# Mutating a nanobody against a DNA-binding protein

The target is a DNA-binding protein, or possibly one domain of it: MKQRKIPLRKSVVSGEMKPKKEMVRITRSKEGEVSIDPTGKMPGRGAYVSLEPEEVQQAWDKKILDRVLETTLTDEFYQELLDYVTHQKARKELFGK

The starting nanobody, numbered sequentially along its chain, is: QVQLVESGGGLVQAGGSLRLSCAASGFTFSKNDMGWYRQAPGKQRELVAAISYDGETNYADFVEGRFTISRGNAKNTVYLQMNSLSVEDTAVYYCATYTREPGHPAEWYWGQGTQVTVSS

All structures and binding outcomes described here come from computation, not from experiment.

## CDR2 and the target's C-terminal end

The first design carries E56K in the nanobody's CDR2, where E56 forms salt bridges with target R91 and K97 and rests against target F95. The mutation is predicted to leave the complex about as stable as before. K56 loses those contacts and puts a positive charge near target R91, so the contacts do not explain why it is tolerated. The starting sequence remains the best design so far.

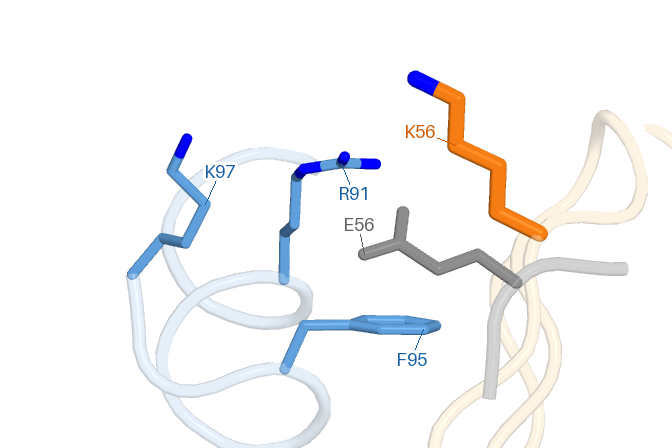
E56K beside target R91, F95 and K97, with the old side chain in gray, the new one in orange and target residues in blue. Only one of the repeated predictions is pictured each time, with dashes for its possible hydrogen bonds; the text counts only contacts that most of the models share.

I51N changes a CDR2 isoleucine that only grazes target F95. Predicted stability is essentially unchanged, and I51 stays. The asparagine is just as marginal a neighbor of F95, which suggests that this side chain contributes little to the interface.

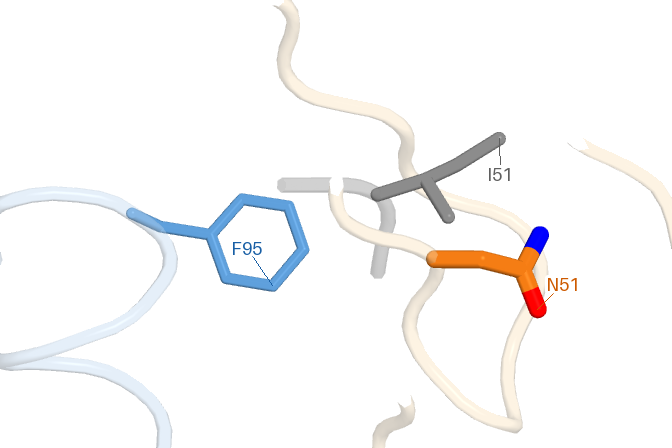
I51N, shown with target F95.

## The aromatic residues of CDR3

Nanobody W108 lies against target E93 and L94, and the next design makes the mutation W108Y. This is predicted to destabilize the complex severely, so the tryptophan is retained. No reliable bound arrangement emerges for the variant. Although tyrosine is also aromatic, it is smaller and may be unable to cover this stretch of helix as the indole does.

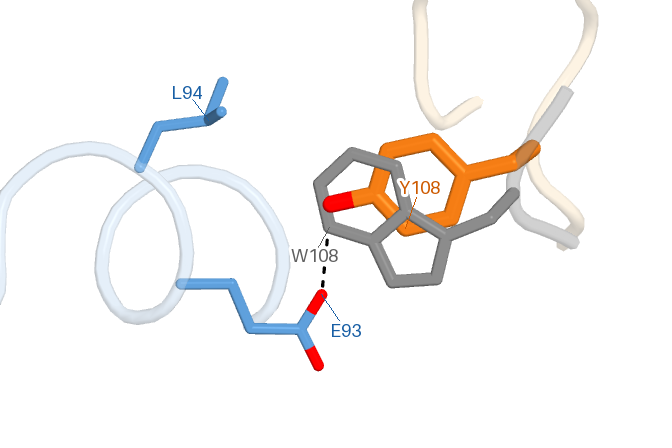
W108Y, with target E93 and L94.

Y98F removes the hydroxyl from a CDR3 tyrosine that touches target P53, T86, K89 and A90. The modelled complex is neither stabilized nor destabilized appreciably, and the mutation is not adopted. F98 sits against target T86, H87 and A90, while nanobody W108 gains contact with A90. Elsewhere, nanobody E56 parts from target R91 and F95, and nanobody R100 from target L82. The ring appears to matter more than its hydroxyl, although the contacts shift around it.

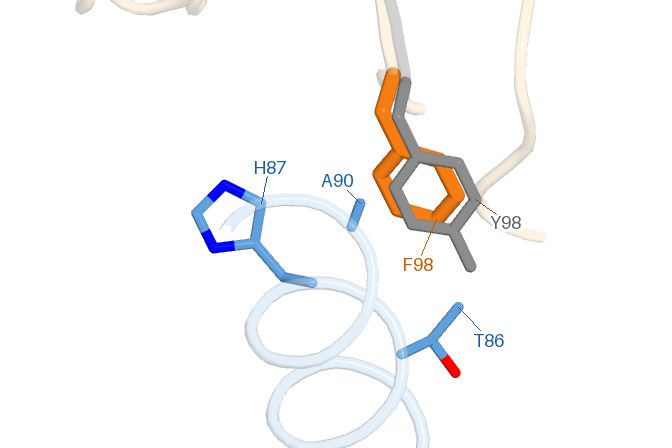
Y98F near target T86, H87 and A90, with the old nanobody superimposed on the new pose.

## CDR1 and CDR2 around target R91 and F95

In CDR1, D33 makes only glancing contact with target R91, L94 and F95. The mutation D33Y is predicted to stabilize the complex, and this becomes the best design so far. Y33 packs against all of those residues and target H87 as well. A likely reason is that its ring fits a largely nonpolar space that the short, charged aspartate leaves unfilled.

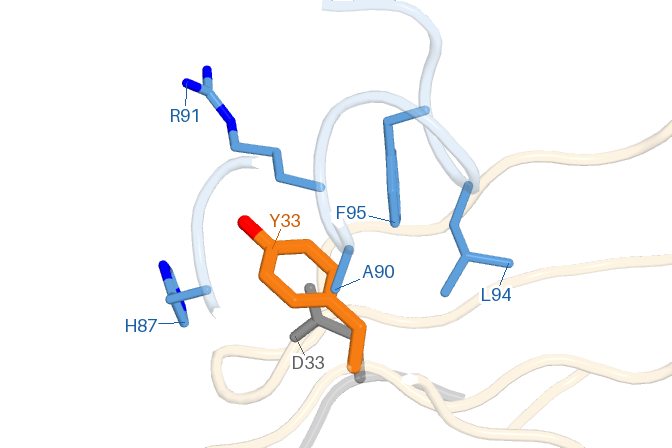
D33Y among target H87, A90, R91, L94 and F95.

With Y33 in place, the next design repeats E56K. In this background, nanobody E56 touches target F95 and forms a salt bridge with target K97. The prediction is a strong destabilization, and the mutation is discarded. The variant cannot be placed on the target with any certainty. Replacing attraction to K97 with repulsion may contribute, but charge alone cannot explain why the starting design tolerates the same mutation. Its effect seems to depend on the surrounding sequence.

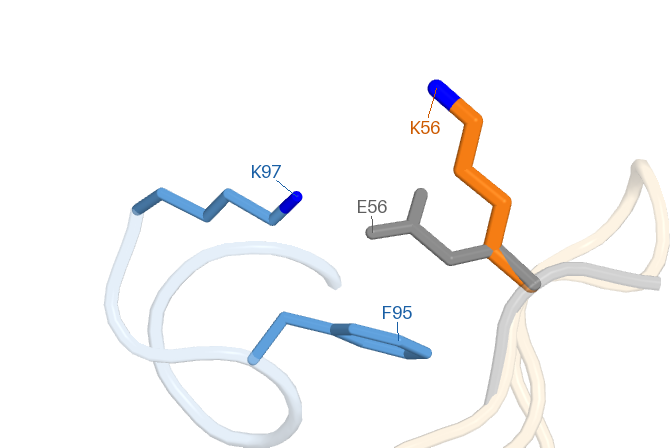
E56K overlaid on the earlier design's pose, with target F95 and K97.

E56R replaces the same glutamate, with its contacts to target F95 and K97, by arginine. It too is predicted to destabilize the complex greatly, so E56 stays. Again there is no dependable pose to inspect. Together, the lysine and arginine variants suggest that a long, positive side chain is poorly tolerated here once Y33 is present.

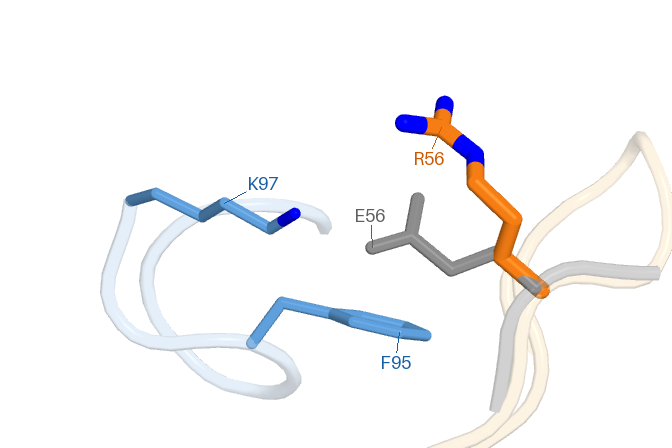
E56R overlaid on the earlier design's pose, with target F95 and K97.

## Along the CDR3 loop

E101L alters a CDR3 glutamate that has no consistent contact with the target. The mutation is predicted to stabilize the complex and joins D33Y in the best design so far. L101 has no lasting contact either, so direct interactions do not explain the gain. An effect on loop shape or overall charge is possible.

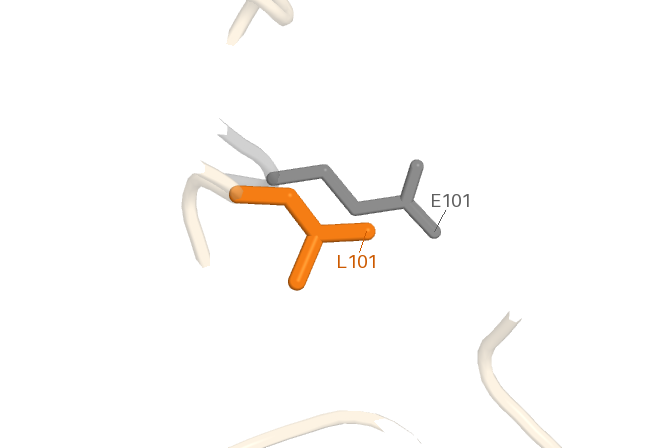
E101L, with no target residue close enough to be drawn.

Y98K puts lysine in place of the nanobody ring that lies across target P53, T86, K89 and A90. A large destabilization is predicted, and Y98 is kept. The variant has no well-defined binding position. Since phenylalanine is tolerated in the starting design, the probable cause is the loss of a flat packing surface, perhaps worsened by a positive charge near target K89.

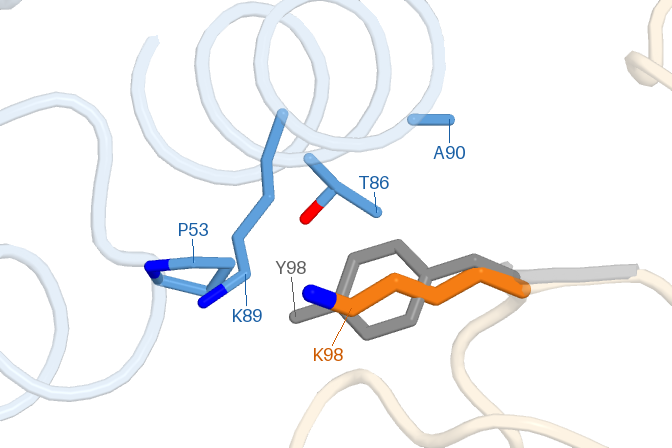
Y98K placed on the earlier design's pose, beside target P53, T86, K89 and A90.

## Facing the target helix from Q79 to F95

In CDR2, Y53 leans on target H87, and the next design introduces Y53D. It is predicted to stabilize the complex, so the best design so far now carries D33Y, Y53D and E101L. D53 stays in contact with H87 and adds a hydrogen bond to it. A carboxylate is a good acceptor for a histidine NH, and that pairing plausibly accounts for the gain.

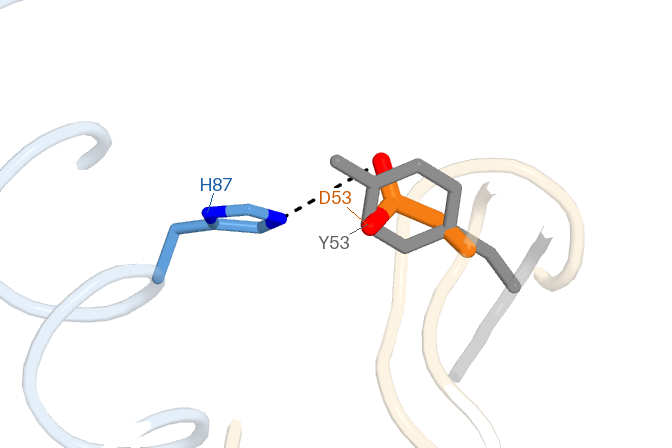
Y53D next to target H87.

A50M lengthens a small CDR2 side chain that nestles against target L94 and F95. The computed complex is sharply destabilized, and the alanine remains. No trustworthy pose is found with methionine. The methyl group of A50 probably fills the available room already, so that a longer side chain would hold the helix away.

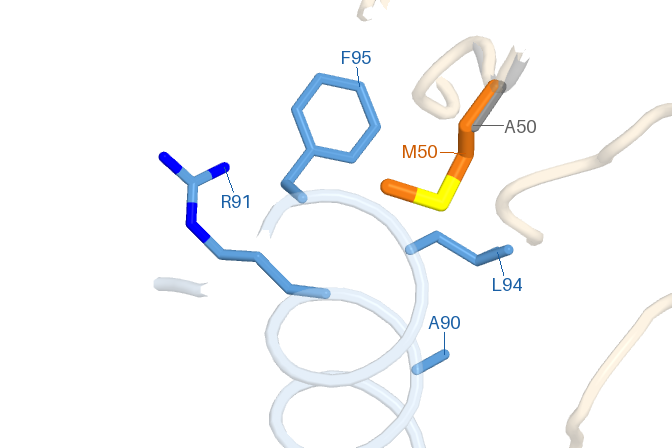
A50M superimposed on the earlier design's pose, with target A90, R91, L94 and F95.

Y33F takes the hydroxyl off nanobody Y33, which in the best design so far touches target H87, A90, R91, L94 and F95 and forms a hydrogen bond with R91. Predicted stability stays about level, and Y33 is retained. F33 loses the hydrogen bond but preserves all the packing, which implies that the ring supplies most of the benefit.

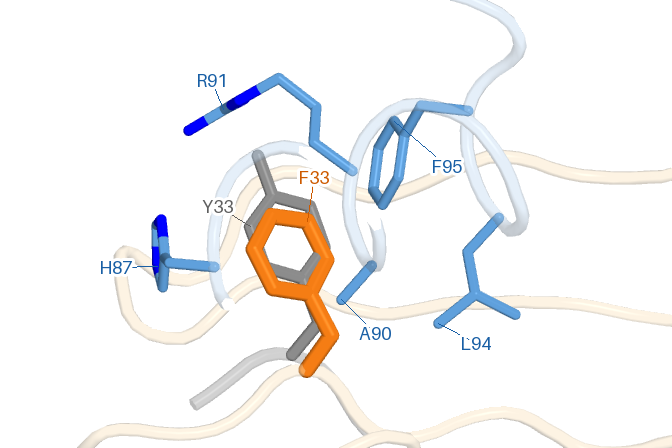
Y33F surrounded by target H87, A90, R91, L94 and F95.

R100Y replaces a CDR3 arginine that now lies along target L82 and T86 and forms a salt bridge with target D83. The mutation is predicted to destabilize the complex and is dropped. Y100 forms hydrogen bonds with target Q79 and D83 and packs against L82, D83 and T86, while nanobody A106 loses its contact with target T86. The new interactions apparently fail to make up for the lost charge pair and neighboring packing.

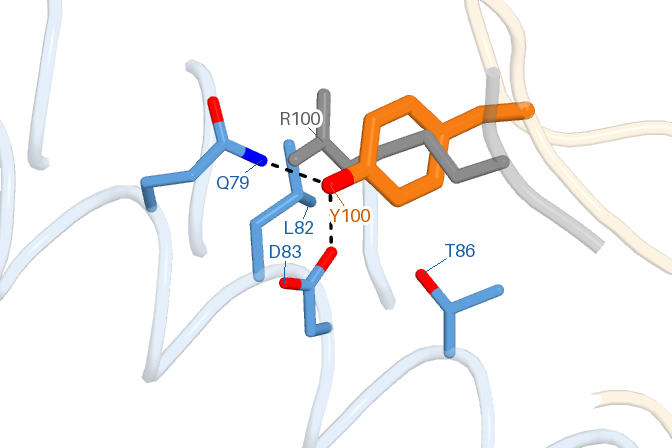
R100Y with target Q79, L82, D83 and T86.

## CDR1 and target L94

Nanobody G35 just brushes target L94, and G35R gives this position a long, charged side chain. The design is predicted to destabilize the complex heavily and is set aside. Its placement on the target is too uncertain to show new contacts. One reading is that glycine leaves room for L94 and arginine intrudes on that space.

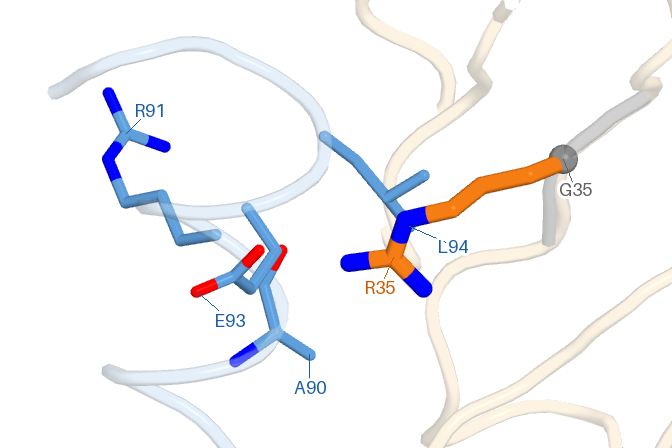
G35R laid over the earlier design's pose, near target A90, R91, E93 and L94.

G35F puts an uncharged aromatic ring on the same glycine at the edge of target L94. Here also the prediction is a major destabilization, and G35 stays. No convincing bound structure results. Because charged and hydrophobic replacements fare alike, bulk is the likelier problem, although a need for glycine's backbone freedom cannot be excluded.

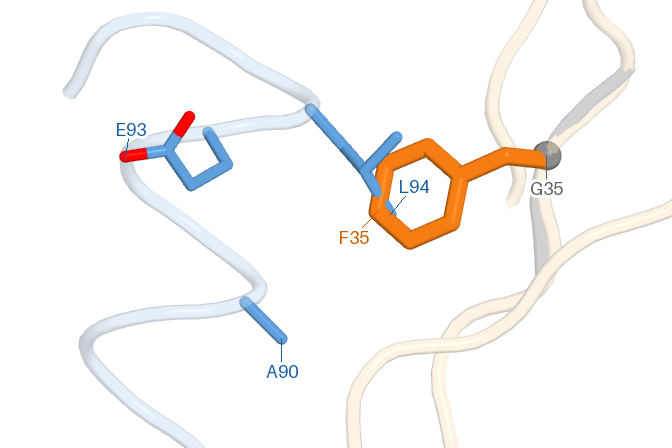
G35F laid over the earlier design's pose, near target A90, E93 and L94.

Y33N substitutes a small amide for the nanobody ring that spans target H87, A90, R91, L94 and F95 and hydrogen-bonds to R91. It is predicted to destabilize the complex by a wide margin, leaving the best design so far unchanged. N33 reaches only L94. Nanobody L47 also loses target L94, and nanobody A106 loses target T86, so the ring may help seat the wider interface.

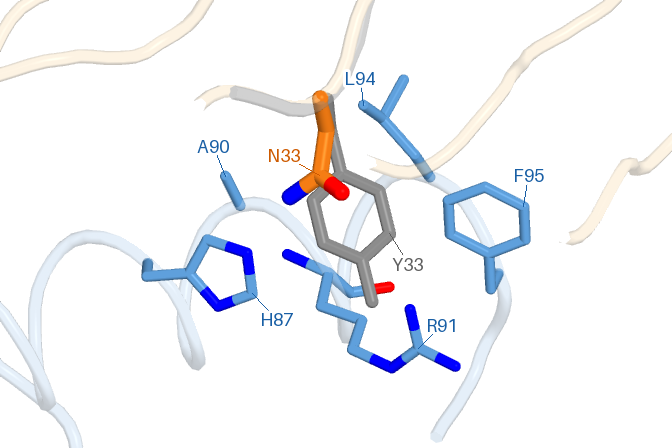
Y33N, shown with target H87, A90, R91, L94 and F95.

Y33W exchanges that same tyrosine, with its packing from target H87 to F95 and its bond to R91, for a larger aromatic. The modelled complex is strongly destabilized, and Y33 is kept. W33 touches the same target residues and trades the R91 hydrogen bond for bonds to the side chain and backbone of H87. Nanobody P105 now meets target E54, which also forms a hydrogen bond with the backbone of nanobody A106.

However, the salt bridges from nanobody E56 to target K97 and from nanobody R100 to target D83 disappear, as does the contact of nanobody Y98 with target P53. The larger ring probably shifts the nanobody, gaining some contacts at the expense of more valuable ones.

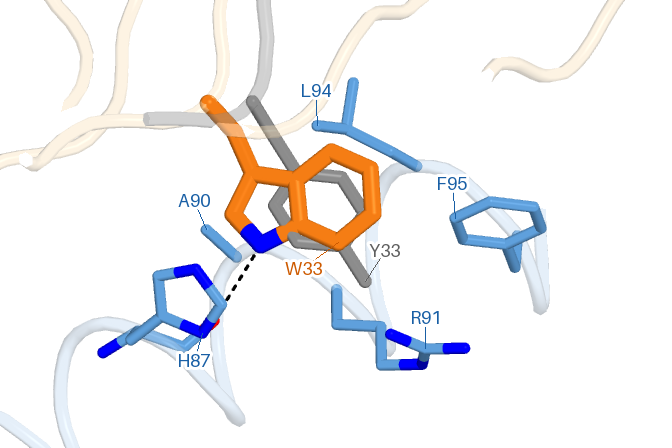
Y33W, shown with target H87, A90, R91, L94 and F95.

## The CDR2 and CDR3 sides of the interface

T57A trims a CDR2 threonine that scarcely reaches target F95. The mutation is predicted to be roughly neutral for the complex and is not carried forward. A57 has the same faint contact, consistent with a side chain that does little at the interface.

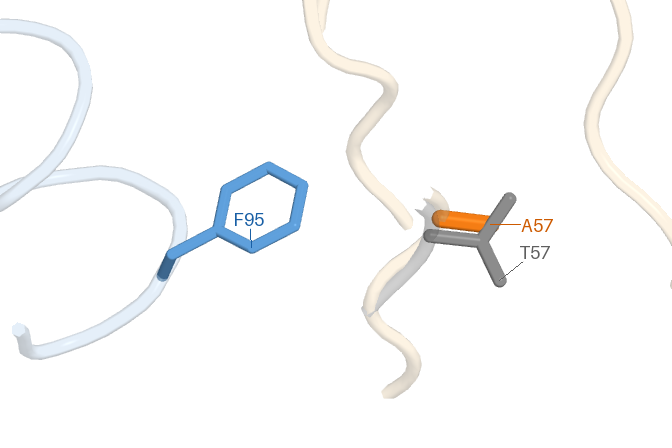
T57A beside target F95.

Y98D places aspartate at the CDR3 position where tyrosine covers target P53, T86, K89 and A90. This is predicted to destabilize the complex severely, and the tyrosine stays. The variant yields no credible pose, even though target K89 might offer an opposite charge. With phenylalanine tolerated and both lysine and aspartate disfavored, the position seems to need ring packing that neither charge can replace.

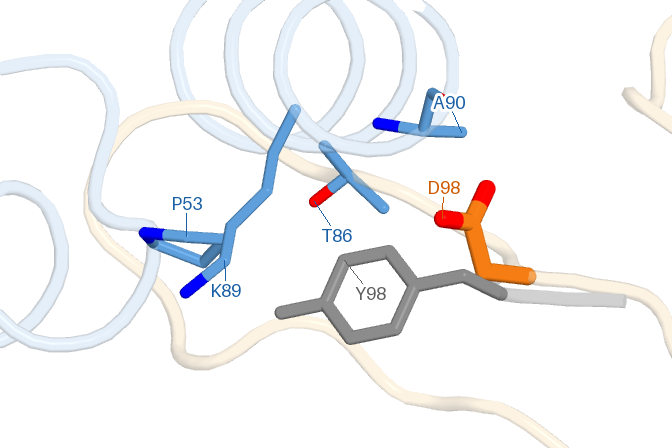
Y98D set onto the earlier design's pose, with target P53, T86, K89 and A90.

## The interface as a whole

The best design overall combines D33Y, Y53D and E101L, which together are predicted to stabilize the complex greatly relative to the start, with a confidently modelled interface.

Its sequence is: QVQLVESGGGLVQAGGSLRLSCAASGFTFSKNYMGWYRQAPGKQRELVAAISDDGETNYADFVEGRFTISRGNAKNTVYLQMNSLSVEDTAVYYCATYTRLPGHPAEWYWGQGTQVTVSS

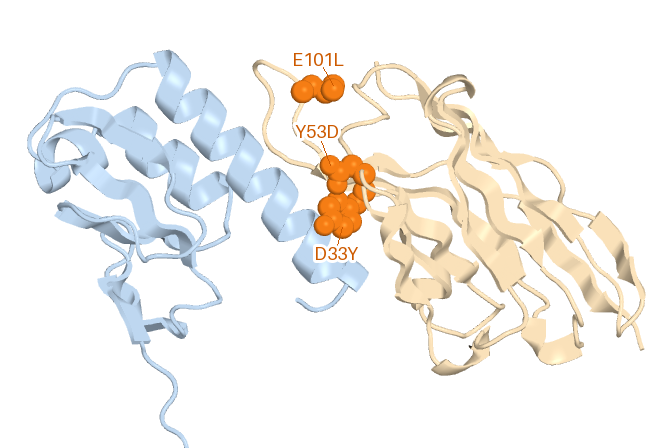
The whole final complex, with the target in pale blue, the nanobody in pale orange and the side chains that differ from the start as orange spheres.

The predictions favor a binder that fits closely around the target's C-terminal helix, especially L94 and F95. Nanobody Y33, Y37, L47, A50 and W108 surround target L94, while Y33, A50, S52, E56 and N58 meet target F95. Nanobody N58 also forms a hydrogen bond with the backbone of L94. Y37, L47, S52 and N58 are never mutated, so their roles rest on the modelled contacts alone.

Within that surface, the predictions favor aromatic side chains of particular sizes: tyrosine or phenylalanine at nanobody positions 33 and 98, and tryptophan at 108. Beside them, alanine at 50 and glycine at 35 appear to leave room for the helix. Around the edge, the favored polar pairs are nanobody D53 with target H87, nanobody E56 with target R91 and K97, and nanobody R100 with target D83. Leucine is preferred to glutamate at nanobody position 101 for reasons the contacts do not reveal, and the mutations tried at 51 and 57 make little difference.

The nanobody changes to avoid, as far as these predictions go, are added bulk at 35 or 50, a small polar residue or an oversized ring at 33, a smaller ring at 108, either charge at 98, tyrosine in place of the arginine at 100, and a positive charge at 56 once Y33 is present.